# A minibinder against a polymerase beta nucleotidyltransferase domain

The binder covers a helix with exposed hydrophobic side chains, a neighbouring strand, and flanking loops that carry acidic residues. This surface belongs to a polymerase beta nucleotidyltransferase domain-containing protein from Pseudomonadota. All structures and changes in binding described here are computed, not measured.

Target sequence: MNIEDMKNAVAKWAVTEPIIRKAYVFGSRVRGTHKPNSDLDVAVEIYTLLGDENPLTTWICEAQRLKASIAGIVPMIIDLYWYGGAIETPCVHAGLQDGNIMVFDAEAALPT

Starting binder, 91 residues: QKKEELRYEYYYKFIEALEKLLEGSNPKFPRYFKAFKKAFYSRRAKFKSNEEFFELVEDFLKLLKKNFKVDEEQEKKFEKIEKFIEEMKKQ

A model of the two together, with the target as the first chain:
Amino acid sequence: MNIEDMKNAVAKWAVTEPIIRKAYVFGSRVRGTHKPNSDLDVAVEIYTLLGDENPLTTWICEAQRLKASIAGIVPMIIDLYWYGGAIETPCVHAGLQDGNIMVFDAEAALPT
Amino acid sequence: QKKEELRYEYYYKFIEALEKLLEGSNPKFPRYFKAFKKAFYSRRAKFKSNEEFFELVEDFLKLLKKNFKVDEEQEKKFEKIEKFIEEMKKQ
């Protein structure tokens, strides 16, 4: 599976999940340092669901469901990360800074 | 019925014991544990089995490790907790 196929598969998944604001691929497969059997690292920014005070709570509640959902659509082993910004998720932030490709932005499709 | 009530009391006590065991590991952990308790109390994670609860705990520990570095002593604590959770999931 090449990088374009991976991008398209993750974007196809993200479209099916209303709580996803943005999705990125990153890690060794994006940097080109991966092994043939490496996971695909995926980071997501999410909206806060009604009744939750912040997206961290929403992620804790929804992470298992989201992991099952992406595994049903993307034909690779996915390591799925919540990205909450540099302060909340500093190591994921550093991983994204090392190299990422944004594959989905829910707000980019909205009319202005 | 009475066994389920004791199981939920156990889950809550386990979360608090976990927080205490990992206190001082990283200054961001209290914030994350507060959110974890809120997720648990929201009842959205209604647990059919101990395995479902321990999978949530395992995911939460992975969330902490994905974002925060800890010293060697604390890493050993994570390893022991993860092994305990693996055993509890088999029961």

Binder helices 2 and 3 lie across target L56, W59 and I60. Around them, binder R31, K38, R44 and K66 pair with target carboxylates, while the end of helix 3 and the following loop meet target T89 to V92.

Each variant is built on and compared with the reference, the best design so far. Residues belong to the binder unless marked as the target's.

## K69→P

K69, in the loop after helix 3, has no lasting contact with the target. With proline here, predicted affinity rises, and the variant becomes the reference. P69 packs against target C91, and N67 gains a hydrogen bond to that residue's backbone. Proline's restricted backbone may hold the loop in position for both.

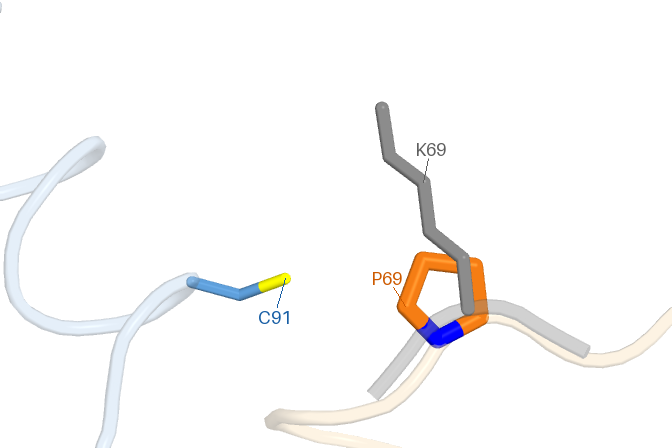
K69→P beside target C91, with the old side chain gray, the new one orange and target residues blue. Throughout, dashed lines are the polar contacts of just the one model drawn; a bond that most other predictions lack is treated as absent in the text.

## Y32→H

Y32 in helix 2 rests on target L56 and hydrogen-bonds to the backbone of target E88. Histidine ranks far worse. It keeps both contacts and adds others to target E88, but L63 leaves target W59 and K66 loses its salt bridge to target D79. The smaller ring may shift how the binder sits, at the expense of helix 3.

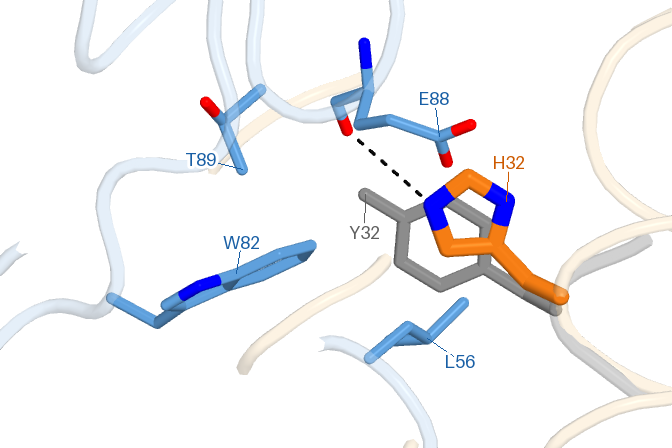
Y32→H with target L56, W82, E88 and T89.

## D59→E

D59 in helix 3 touches and hydrogen-bonds to target Q64, and forms a salt bridge with target K67. Lengthening it by one methylene brings a large predicted loss. E59 keeps the salt bridge and lies against target A63, Q64 and K67, but lacks the hydrogen bond. That may matter in this background, though the contacts do not readily explain so large an effect.

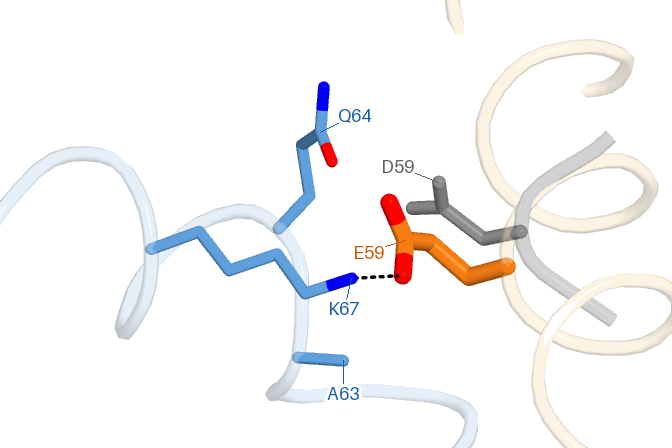
D59→E with target A63, Q64 and K67.

## K13→Y + Y32→H + L56→F

K13 in helix 1 has no stable target contact, Y32 meets target L56 and E88, and binder L56 in helix 3 touches target I60. The combination is a far poorer predicted binder. Y13 finds no partner, F56 stays on target I60, and H32 lacks the bond to target E88. Contacts to target W59 and D79 vanish as with Y32→H alone, making histidine a plausible but unisolated cause.

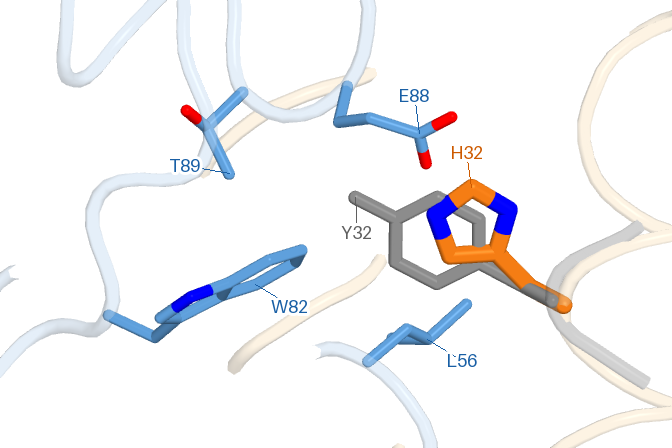
The Y32→H substitution of this variant, with target L56, W82, E88 and T89.

## F36→Y

F36 in helix 2 sits against target I60. Adding a hydroxyl makes predicted affinity fall sharply. Y36 still reaches target I60, but A39 no longer does, and hydrogen bonds from D59 to target Q64 and from K66 to the target L80 backbone disappear. There is probably little room for a polar tip in this nonpolar cluster.

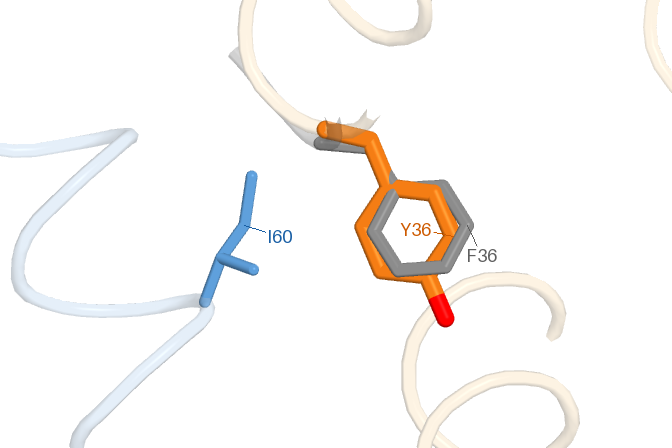
F36→Y beside target I60.

## L63→A

From helix 3, L63 spans target W59 and I60. Alanine is predicted to be strongly deleterious, and the binder can no longer be placed reliably on the target. A lone methyl group presumably leaves a cavity in the middle of the interface.

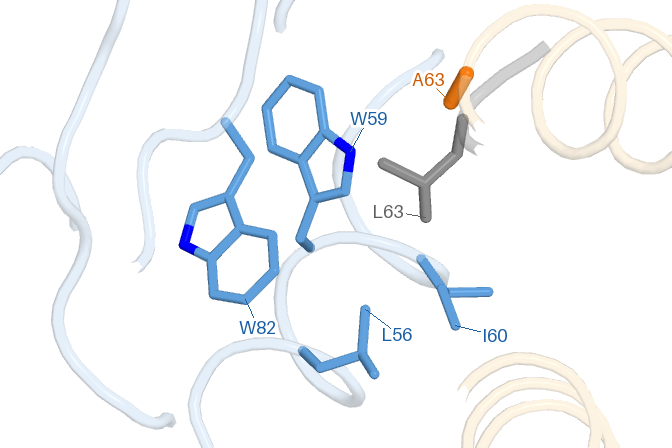
L63→A with target L56, W59, I60 and W82.

## R31→H + A35→Y + K38→Y

Along helix 2, R31 and K38 form salt bridges with target E88 and E53 respectively, and A35 touches target L56. This variant ranks far worse. H31 hydrogen-bonds to target E88, Y38 leans on target E53, and Y35 spreads over target E53, N54 and L56. Both salt bridges go, as do the contacts of A39 with target I60 and K66 with target D79. Lost charge and added bulk could each contribute.

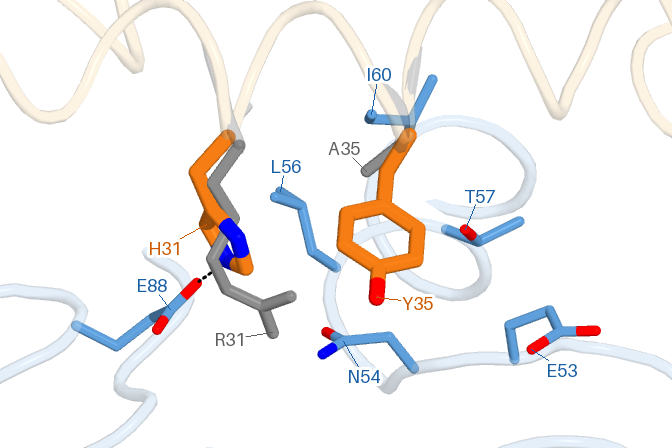
A35→Y and R31→H with target E53, N54, L56, T57, I60 and E88.

## L63→V

Valine replaces the leucine lying on target W59 and I60. The predicted loss is large, and the modelled binding geometry becomes uncertain. Valine is hydrophobic but shorter, β-branched and less suited to a helix. Since alanine suits helices and also fares badly, lack of reach is the likelier shared cause.

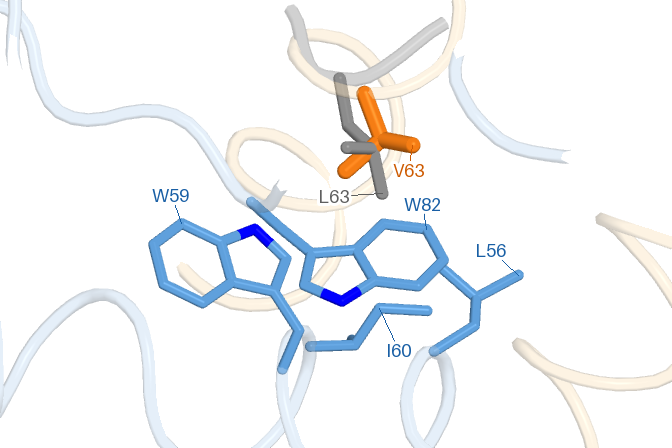
L63→V with target L56, W59, I60 and W82.

## Y32→H + R43→Y + F60→I

Y32 contacts target L56 and E88, loop residue R43 touches target C61, and F60 in helix 3 presses on target I60. Predicted affinity falls steeply, leaving no trustworthy model of the new contacts. Two aromatic residues on the hydrophobic patch change at once, which may be too disruptive, but the three effects cannot be separated.

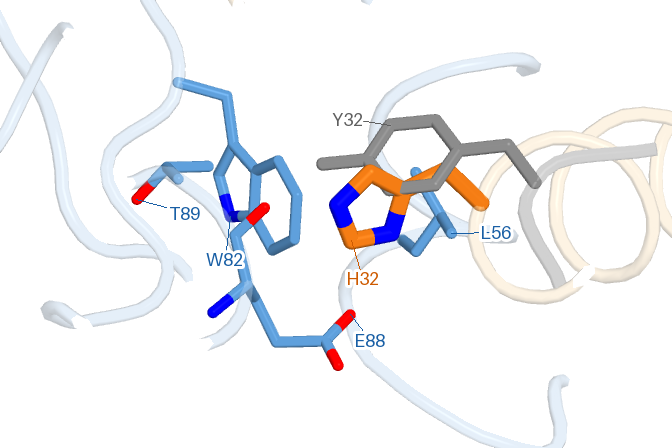
Y32→H in this variant, overlaid on the reference pose, with target L56, W82, E88 and T89.

## F68→L

F68, just past helix 3, lies against target P90. The leucine variant is a poorer predicted binder. L68 still touches target P90, but N67 loses its own contact there and its bond to the target V92 backbone, and now bonds to target C91 through its main chain. Aromatic rings stack well on proline, and this one may also position its neighbour.

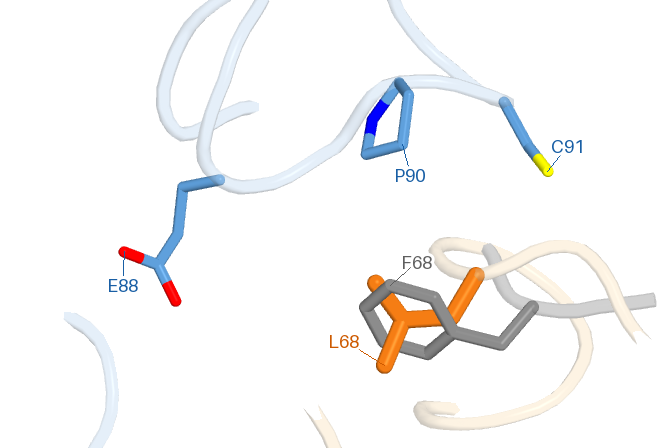
F68→L with target E88, P90 and C91.

## A35→L + K66→N + N67→Y

A35 touches target L56. K66, though near the like-charged target K67, pairs with target D79, bonds to the target L80 backbone and lies along target Y81. N67 contacts target T89 and P90 and bonds to the backbone of target C91 and V92. Together the substitutions rank far worse, with no dependable bound arrangement. Bulk at 35 or 67, or loss of the lysine's reach and charge, could be responsible.

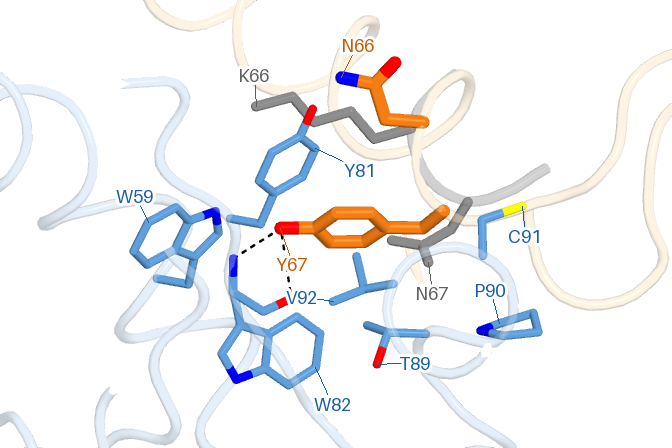
N67→Y and K66→N with target W59, Y81, W82 and T89 to V92.

## K62→Y

K62 in helix 3 has no consistent target partner. Tyrosine is predicted to be deleterious. Y62 hydrogen-bonds to target D79, while K66 loses both its salt bridge to that residue and its bond to the target L80 backbone. The tyrosine appears to displace a more useful interaction.

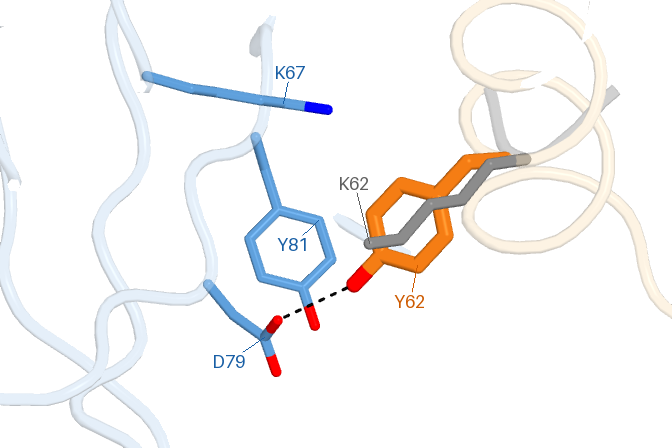
K62→Y with target K67, D79 and Y81.

## F60→L

The ring of F60 rests on target I60. Exchanging it for leucine gives a far poorer predicted binder. L60 makes no sustained target contact, and K66 loses its links to target D79 and L80. A new salt bridge from R43 to target D52 does not compensate. Leucine seems too small to fill this space.

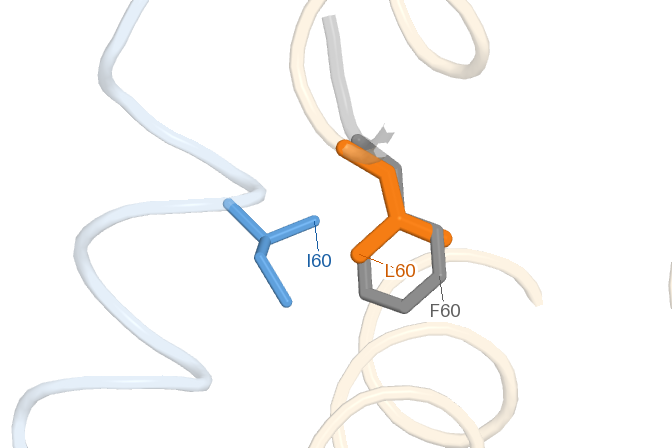
F60→L beside target I60.

## E55→D + D59→E + N67→S

In helix 3, E55 makes a backbone hydrogen bond to target Q64, D59 engages target Q64 and K67, and N67 meets target T89 to V92. The result is a predicted gain, and all three substitutions enter the reference.

D55 only grazes target Q64, and E59 lies along target Q64 and K67, keeping the salt bridge. S67 touches target T89 and forms a main-chain hydrogen bond with the target C91 backbone. Since D59→E alone ranks far worse, its effect is apparently changed or outweighed by its companions. The small serine may let the backbones fit more closely, but no variant isolates it.

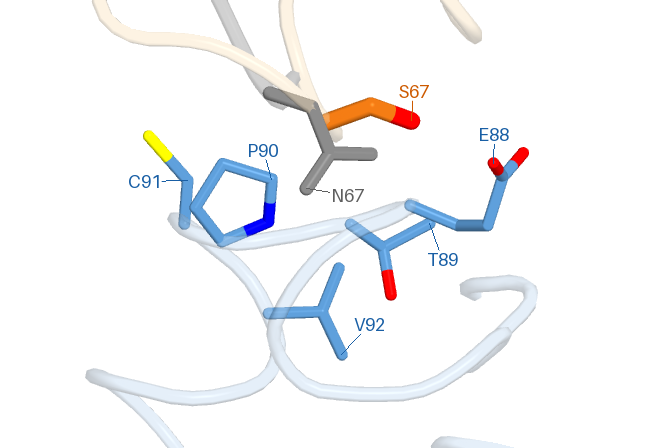
N67→S with target E88, T89, P90, C91 and V92.

## L56→F

In the new reference, binder L56 only brushes target I60 and Q64. Phenylalanine ranks better and is carried forward. F56 packs against target I60, probably filling space that leucine leaves open. The earlier predicted loss with K13→Y + Y32→H + L56→F may therefore reflect the other substitutions or the different background.

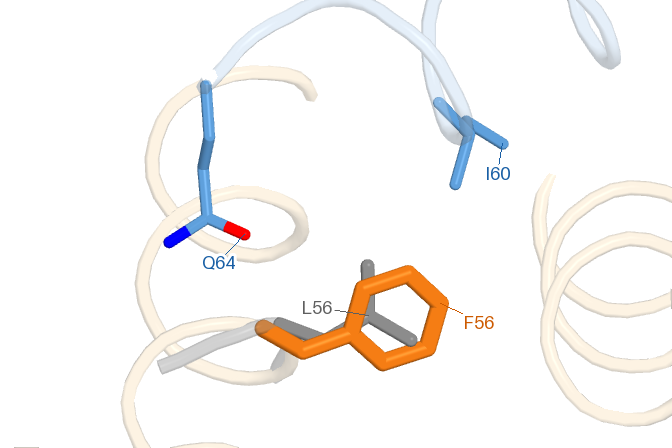
L56→F with target I60 and Q64.

## A39→T

A39 in helix 2 sets its methyl group against target I60. Predicted affinity falls with threonine. T39 touches both target I60 and C61, while K62 comes close to the like-charged target K67. A branched, polar side chain may fit poorly here despite the added contact.

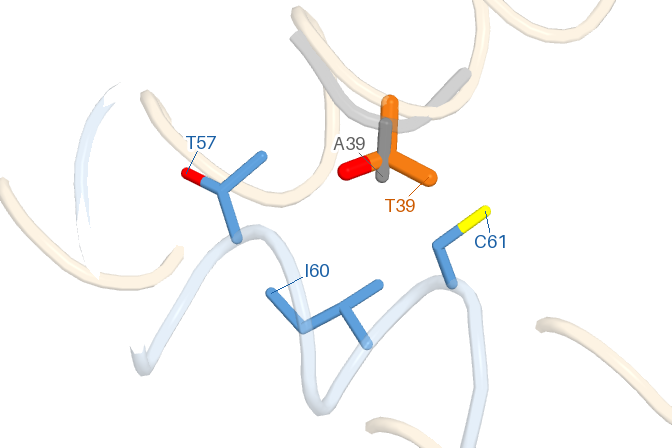
A39→T with target T57, I60 and C61.

## E59→S

E59 lies along target Q64 and K67 and pairs with the latter's charge. Serine is predicted to be about neutral, so the reference keeps glutamate. S59 retains only the contact with target Q64. The salt bridge seems to add little in this background, as is common for ion pairs exposed to water.

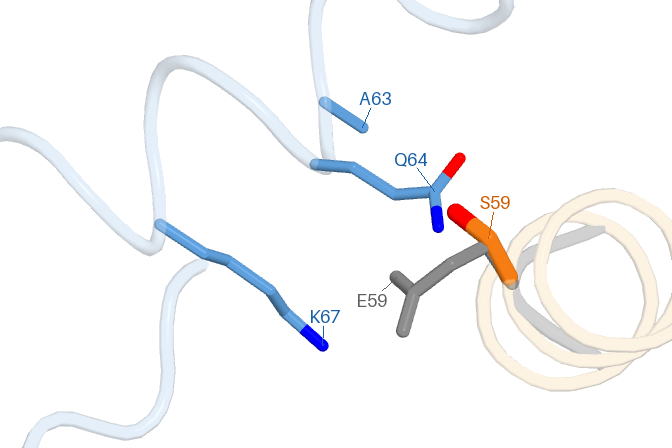
E59→S with target A63, Q64 and K67.

## F60→W

F60 now shares target I60 with F36, A39, F56 and L63. Tryptophan brings a large predicted loss. W60 keeps the contact, and K62 approaches target K67, an unfavorable pairing of charges. The contacts explain little more, but with leucine also far worse, the site appears to need phenylalanine's size and shape.

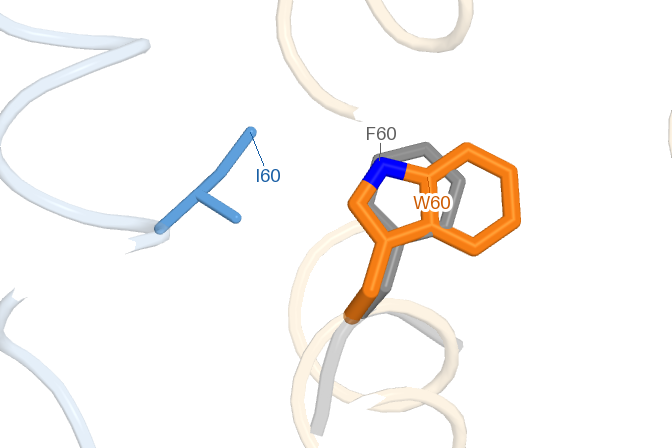
F60→W beside target I60.

## E55→D + L56→F + D59→E + N67→S + K69→P

The best design carries these five substitutions. It ranks far better than the starting binder, and its interface is predicted with confidence.

Final sequence: QKKEELRYEYYYKFIEALEKLLEGSNPKFPRYFKAFKKAFYSRRAKFKSNEEFFDFVEEFLKLLKKSFPVDEEQEKKFEKIEKFIEEMKKQ

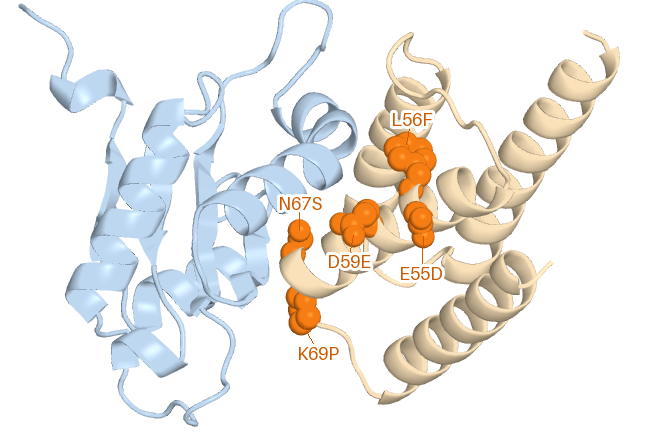
The final complex, with the target pale blue, the binder pale orange and side chains that differ from the start as orange spheres.

## What the predictions favor

The predictions favor a closely fitted hydrophobic core around target W59 and I60: phenylalanine at binder positions 36, 56 and 60, leucine at 63 and alanine at 39. They disfavor shortening L63, resizing F60, or introducing a hydroxyl-bearing residue at 36 or 39. Beside this core, tyrosine is preferred to histidine at 32, against target L56 and E88.

Against target T89 to C91, the preferred segment has an aromatic F68, a rigid P69 and a hydrogen bond from position 67 to the target backbone. S67 is supported only together with D55 and E59. Position 59 seems to depend on its surroundings, and in the final background it tolerates losing its charge.

At the acidic rim, the best model keeps long, positive side chains at 31, 38, 44 and 66, although none is tested alone. The salt bridge from K66 to target D79 disappears in several poorer predicted binders, so a competitor such as Y62 is best avoided. Bulky residues at 35 appear only in combinations that rank far worse. Across this surface, the predictions tend to reward an added contact only when the existing core and rim interactions stay undisturbed.